Engineer: The target is the bacterial copper-sensing transcriptional repressor CsoR: MQHKLDQKLKKRAIHRAKIIRGQLDGLIKAIEGEVYCPTLLEQSLSIQGSLKSLDAFLLENHLKTHVTHQIKHEGRANQAVKELIKVFTLSNK

The starting design is an 80-residue minibinder: STDEEIDELVDEILVFLNAWAERQADDPDGEPFKRLLYTFGGVTPAEFAAATTREERLRLALAAARRLARQLRRILKRLQ

Backbone model:
Amino acid sequence: MQHKLDQKLKKRAIHRAKIIRGQLDGLIKAIEGEVYCPTLLEQSLSIQGSLKSLDAFLLENHLKTHVTHQIKHEGRANQAVKELIKVFTLSNK
Amino acid sequence: STDEEIDELVDEILVFLNAWAERQADDPDGEPFKRLLYTFGGVTPAEFAAATTREERLRLALAAARRLARQLRRILKRLQ
Repeated sequence: MQHKLDQKLKKRAIHRAKIIRGQLDGLIKAIEGEVYCPTLLEQSLSIQGSLKSLDAFLLENHLKTHVTHQIKHEGRANQAVKELIKVFTLSNK
Repeated sequence: STDEEIDELVDEILVFLNAWAERQADDPDGEPFKRLLYTFGGVTPAEFAAATTREERLRLALAAARRLARQLRRILKRLQ
């Protein structure tokens, strides 16, 4: 069984996503309750922060489990560089 | 991961990029070499065309690799 680290990190990523889902559920209830708009904006910004943290976690997992293994195999060096640039570009928005 | 673990990861990637750049400076027309320079090195196609010696190409690539590593470190450490 390869990538046992991948499975553990997958479970952690899912748990973080479920936490964000709960934060969105809370925002929906606050909107329904006509909560003061600046408070709603603060909740939205907190959720955005949680998503950015999840993005960093996903990038780290990819680097640890796939990119570092690719860079240690000389026959894959150019592909590893291409994938590194791609992953960075996707995560740096 | 801790800041130290992130630094170790990024340092490993940078060691790889530097070794790769040394090899690519001898054959710089590959797509990944140009993309590294254009994306991270601040190099225009005209500046790439003007870098005709191995030493010039290597200098540009090593600077781009350091810039990439610096940005990876920043992203991985944000919101930790």

Where do they meet?

Analyst: On a largely helical target surface, with hydrophobic Leu59, Leu63, Ile71, Val81, Leu84, Ile85 and Phe88 alongside polar Glu60, Lys72 and Asn78. Binder helices 1, 2 and 4 cover it. All structures here are predicted, and each outcome comes from scoring their interfaces rather than from measurement.

Engineer: The first round changes the binder with Ser1Trp and Phe40Trp. What happens?

Analyst: The predicted effect is negative. Binder Ser1, at the chain's tip, hydrogen-bonds to target Glu60 and Lys64, while Phe40 in helix 2 rests on target Ile85 and Phe88. The variant cannot be placed reliably. Tryptophan may be too bulky at either position.

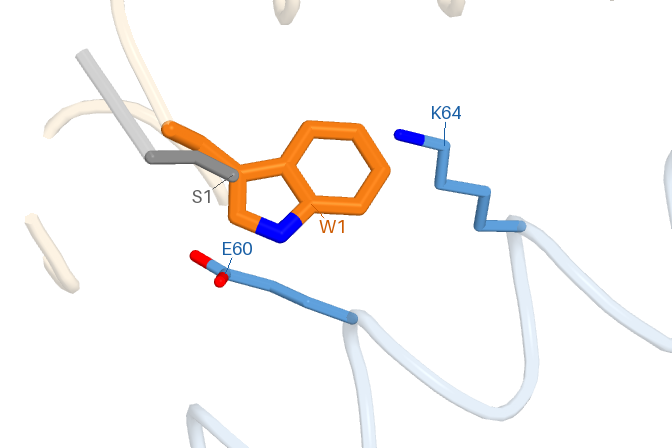
Ser1Trp beside target Glu60 and Lys64, with the old side chain gray, the new one orange and target residues blue. Throughout, dashed lines are the polar contacts of just the one model drawn; a bond that most other predictions lack is treated as absent in the text.

Engineer: What about Gln71Met with Leu72Ile?

Analyst: The pair is inferior by the score. Both original residues sit in binder helix 4 against target Phe88, and the new arrangement is uncertain. Isoleucine branches close to the backbone, which may suit this helix less well, but neither change is isolated.

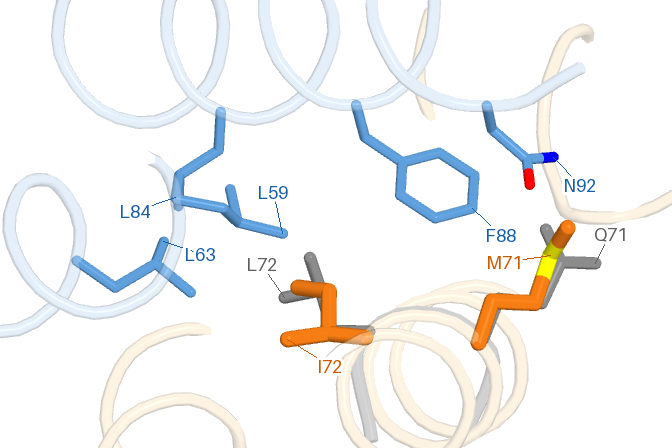
Gln71Met and Leu72Ile near target Leu59, Leu63 and Phe88.

Engineer: And Leu36Met?

Analyst: It is predicted to be neutral, so the start remains the incumbent. Leucine and methionine at this helix 2 position both only graze target Ile85, consistent with exchanging similarly sized hydrophobic side chains at a marginal contact.

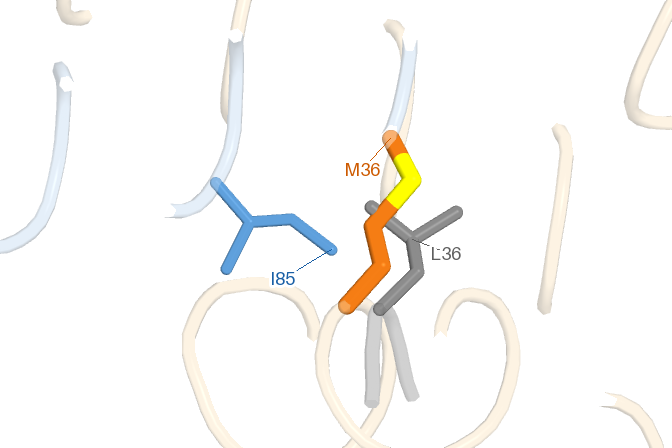
Leu36Met beside target Ile85.

Engineer: How do Phe16Val and Leu36Phe fare?

Analyst: The variant is predicted to bind more weakly. Phe16 in binder helix 1 spans target Ile71, Ala77, Ala80 and Val81. Valine may be too short there, or a ring may crowd binder position 36. There is no dependable pose to distinguish these explanations.

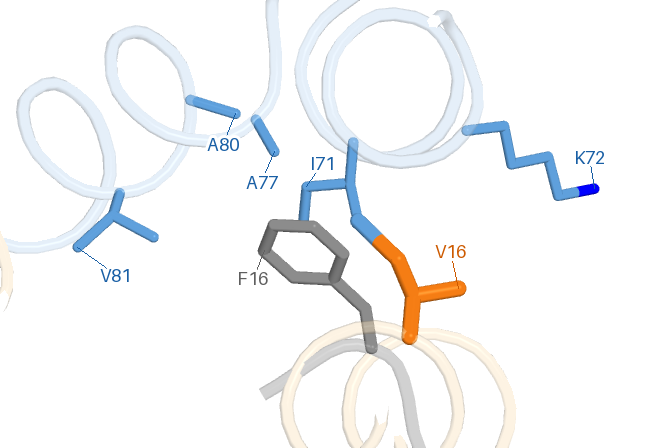
Phe16Val near target Ile71, Ala77, Ala80 and Val81.

Engineer: Suppose Leu36Phe comes with Leu76Asn.

Analyst: That is predicted to be deleterious. Leu76 in binder helix 4 lies against target Leu59, Glu60 and Leu63. The new contacts are unresolved, but polar asparagine seems a poor partner for those leucines. Leu36Phe may also contribute.

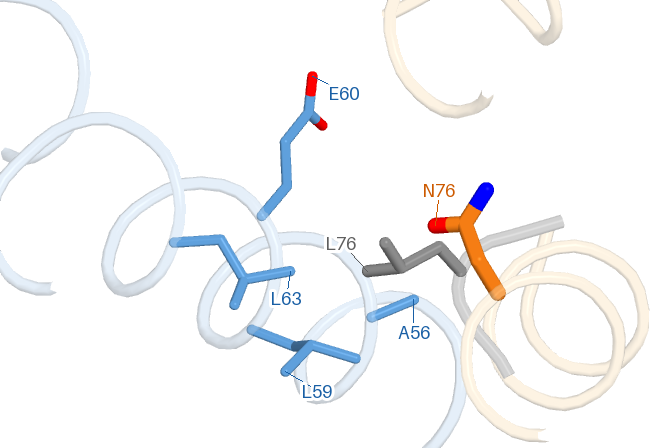
Leu76Asn near target Leu59, Glu60 and Leu63.

Engineer: What does Leu36Ile do alone?

Analyst: Its predicted effect is negative. Isoleucine engages target Val81 and Ile85, where leucine merely brushes the latter, and binder Leu76 loses target Leu63. These contacts do not clearly explain the result: more contact at the changed position need not improve the whole design.

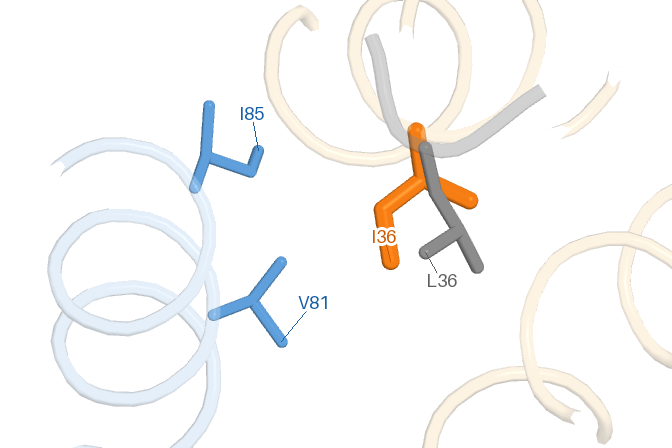
Leu36Ile beside target Val81 and Ile85.

Engineer: And Leu72Lys?

Analyst: It is far inferior by the score. Binder Leu72 meets the ring of target Phe88, whereas the lysine variant has no trustworthy placement. The likely cost is putting a charge into hydrophobic surroundings.

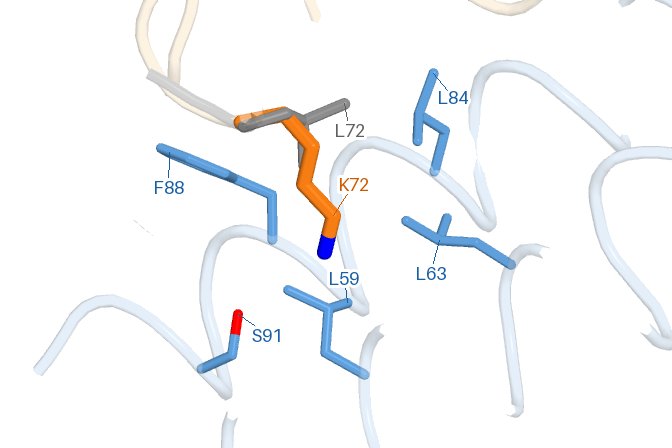
Leu72Lys, with the variant laid onto the earlier design's pose, near target Leu59, Leu63 and Phe88.

Engineer: What follows from Ser1Lys plus Leu76Ile?

Analyst: The pair is predicted to be strongly deleterious, and its pose is uncertain. Lysine could disrupt serine's hydrogen bonds and repel target Lys64. Isoleucine could fit target Leu59 and Leu63 less well than leucine does. Either or both may matter.

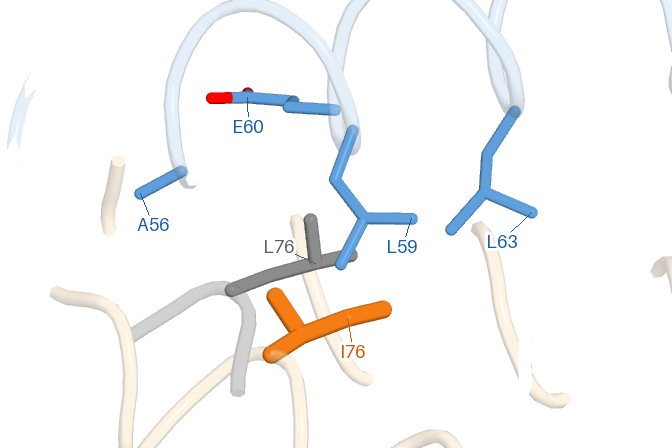
Leu76Ile near target Ala56, Leu59, Glu60 and Leu63.

Engineer: How about Leu9Arg?

Analyst: This variant is predicted to bind more weakly than the start, which is still the incumbent. Leu9 in binder helix 1 covers target Leu63. Arginine's contacts cannot be assigned with confidence, but its charged end is probably a poor substitute against that leucine.

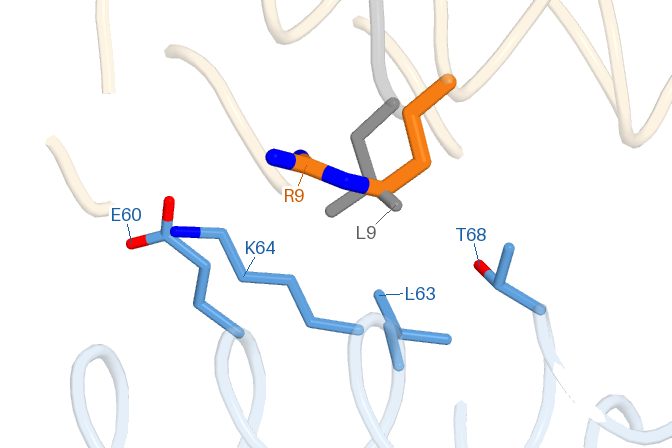
Leu9Arg near target Glu60, Leu63, Lys64 and Thr68.

Engineer: What does Leu79His do?

Analyst: It is predicted to be beneficial and gives a new incumbent. Near the end of binder helix 4, leucine touches only target Ser53. Histidine also reaches target Lys52 and Ala56, and the residue forms a backbone hydrogen bond with Ser53. A polar ring plausibly suits this more polar edge, even though binder Leu76 loses target Leu63.

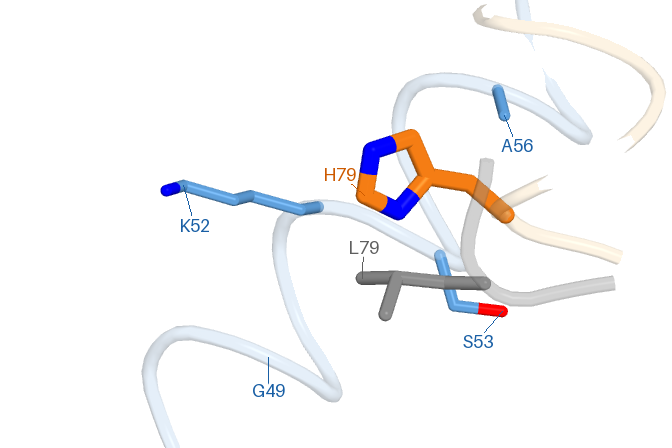
Leu79His near target Lys52, Ser53 and Ala56.

Engineer: Building on that, what about Phe16Leu and Ile75Tyr?

Analyst: The pair is superior by the score, and both changes carry forward. In binder helix 4, Ile75 touches target Phe88 and Asn92. Tyrosine keeps these, adds target Ala56, Leu59 and Ser91, and hydrogen-bonds to the Ser91 backbone. Binder Leu16 retains target Ile71 but trades Ala77, Ala80 and Val81 for Thr68 and Lys72.

Elsewhere, binder Leu72 gains target Leu63, while binder Leu68 leaves target Leu84 and Phe88. Tyrosine's broader coverage is a plausible explanation, but the credit cannot be divided.

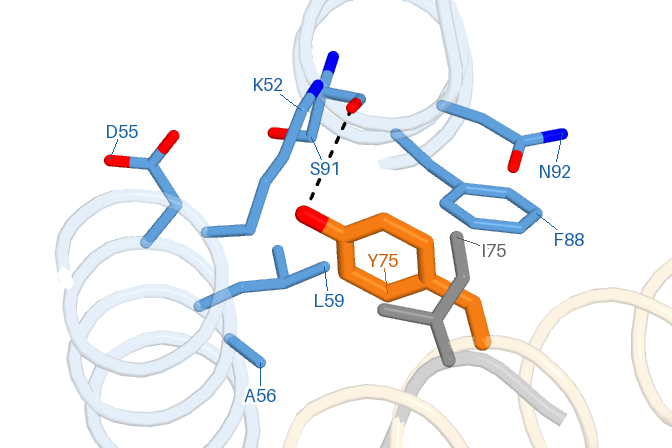
Ile75Tyr among target Ala56, Leu59, Phe88, Ser91 and Asn92.

Engineer: And Glu12Arg with Gln24Phe?

Analyst: The predicted effect is strongly negative. In binder helix 1, Glu12 touches target Thr68 and forms a salt bridge with target Lys72, while Gln24 just skims target Asn78. No reliable pose emerges for the variant. Charge reversal could turn attraction into repulsion, though the added ring may also cost something.

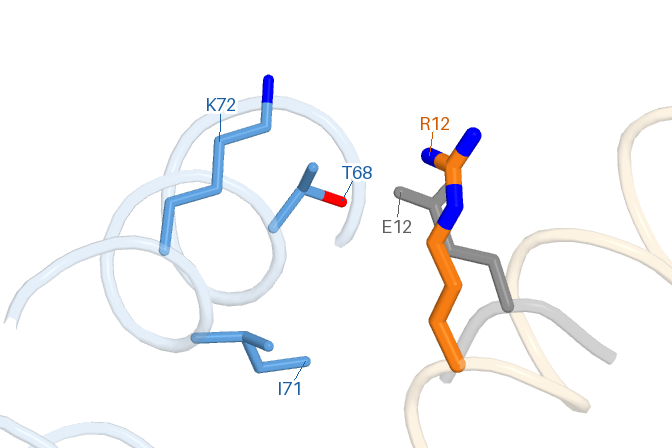
Glu12Arg near target Thr68, Ile71 and Lys72.

Engineer: What if those changes are Glu12Met and Gln24Val?

Analyst: That design is inferior by the score. Binder Met12 meets target Val67 instead of Thr68 and Lys72, and binder Val24 has no lasting contact. The pose shifts, separating binder Leu16 from target Thr68, Ile71 and Lys72. Glutamate may help position helix 1, although this round does not isolate it.

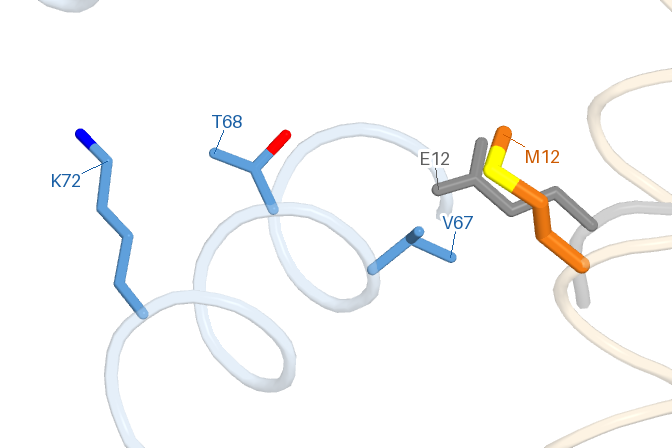
Glu12Met near target Val67, Thr68 and Lys72.

Engineer: How do Gln24Leu and Leu72His compare?

Analyst: The variant is predicted to bind much more weakly. Binder Leu24 makes no steady contact. Binder His72 keeps target Leu63 and Phe88 and even adds Leu59, but binder Glu12 loses its salt bridge and binder Glu5 approaches the like-charged target Glu60. A polar ring among hydrophobic residues may be costly despite the extra contact.

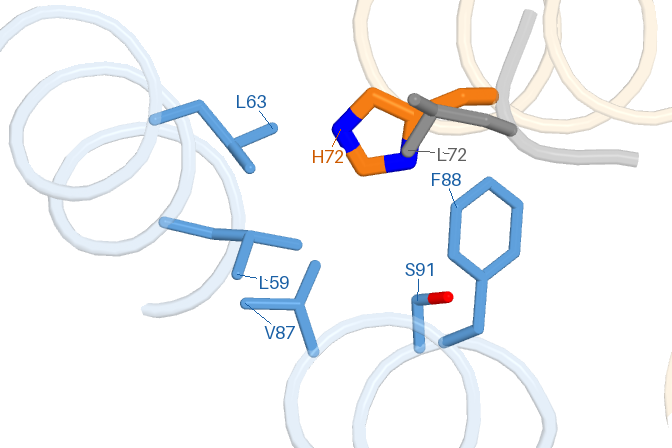
Leu72His near target Leu59, Leu63 and Phe88.

Engineer: What about Gly30Asn with Tyr75Phe?

Analyst: This design is predicted to bind more tightly and becomes the incumbent. In a binder loop, Asn30 hydrogen-bonds to target Asn78, where glycine has no stable contact. Binder Phe75 loses tyrosine's hydrogen bond but keeps its packing partners, suggesting that the ring matters more than the hydroxyl.

Binder Leu17 and Trp20 also gain target Ile71, and binder Arg23 hydrogen-bonds to its backbone, although binder Glu12 loses its salt bridge. The benefit belongs to the two changes together.

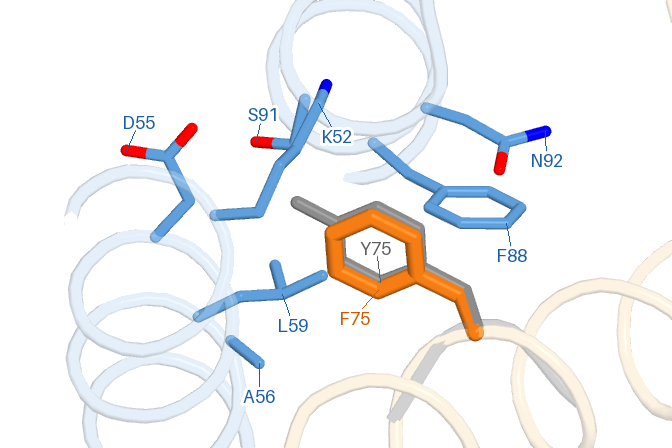
Tyr75Phe among target Ala56, Leu59, Phe88, Ser91 and Asn92.

Engineer: And Leu16Met on that design?

Analyst: It is predicted to be deleterious. Methionine touches target Thr68, Ile71 and Lys72, just as leucine does, but binder Leu17 and Trp20 lose target Ile71. The more flexible side chain may support the neighbouring packing less well.

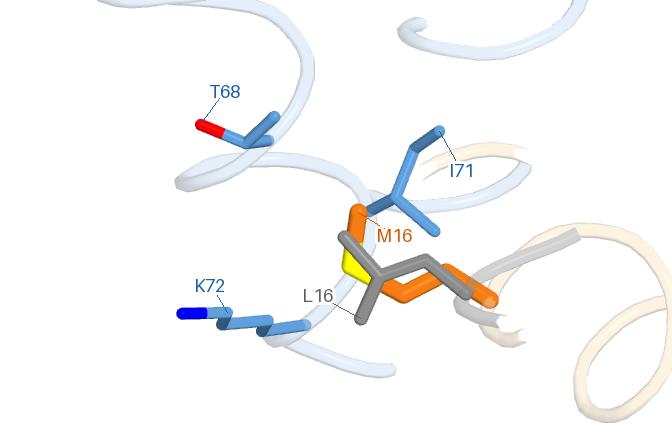
Leu16Met beside target Thr68, Ile71 and Lys72.

Engineer: What comes of Leu36Phe with Gln71Val?

Analyst: The pair is far inferior by the score. Binder position 36 exchanges its faint contact with target Ile85 for packing against Val81, and binder Val71 retains target Phe88. Meanwhile, binder Leu17 loses target Val81 and Leu84. The new ring may displace helix 1, and valine is less favorable in helices than glutamine, so either could contribute.

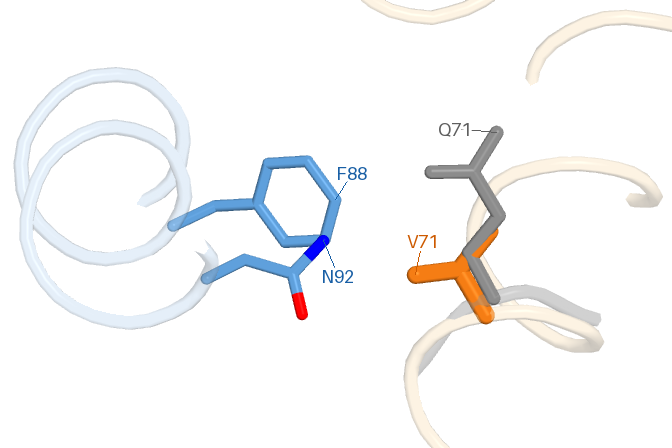
Gln71Val beside target Phe88 and Asn92.

Engineer: And Asn30Tyr?

Analyst: Its predicted effect is strongly negative. The hydrogen bond to target Asn78 disappears, and tyrosine scarcely reaches target Ala77. Binder Trp20 gains target Ala80 and Leu84, but binder Leu17 loses target Ile71 and Val81. This loop position appears better suited to a short polar group than a large ring.

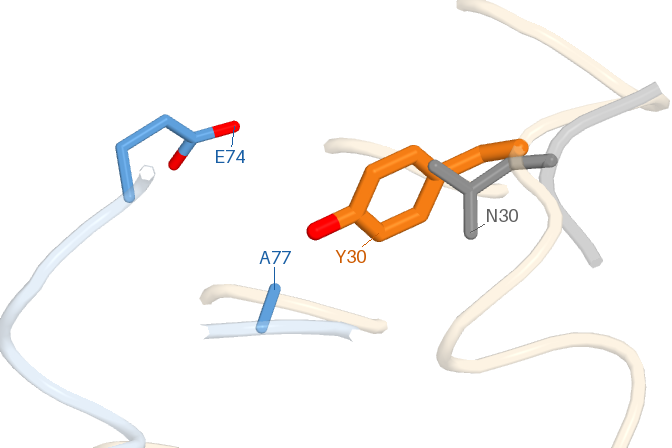
Asn30Tyr, with the old binder laid onto the new pose, near target Glu74 and Ala77.

Engineer: Which design is best overall?

Analyst: The one carrying Phe16Leu, Gly30Asn, Ile75Phe and Leu79His. It is far superior to the start by the score, and its interface is predicted with confidence.

Its sequence is: STDEEIDELVDEILVLLNAWAERQADDPDNEPFKRLLYTFGGVTPAEFAAATTREERLRLALAAARRLARQLRRFLKRHQ

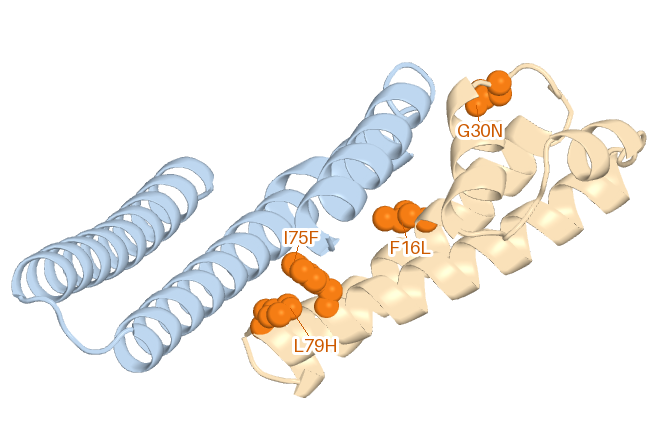
The whole final complex, with the target pale blue, the binder pale orange and side chains that differ from the start as orange spheres.

Engineer: So what does this target want from a binder?

Analyst: The predictions favor a hydrophobic centre with polar edges. On binder helix 4, that means leucines at 72 and 76 and an aromatic ring at 75, together covering target Leu59, Leu63 and Phe88. On helix 1, binder Leu9, Ile13, Leu16, Leu17 and Trp20 cover the target from Leu63 through Ile71 to Leu84, while binder Phe40 meets target Ile85 and Phe88. At the edges, the favored design puts binder His79 by target Lys52 and Ser53, and binder Asn30 by target Asn78. It also keeps binder Ser1 and Glu12, although the evidence for those comes only from paired changes.

The predictions disfavor positive charge at binder positions 9 and 72, methionine at 16, tyrosine at 30 and isoleucine at 36. Paired changes also caution against polar residues at 72 and 76, charge reversal at 12 and a ring at 36. Overall, they favor side chains that match the local chemistry while preserving helix 1's packing against the target.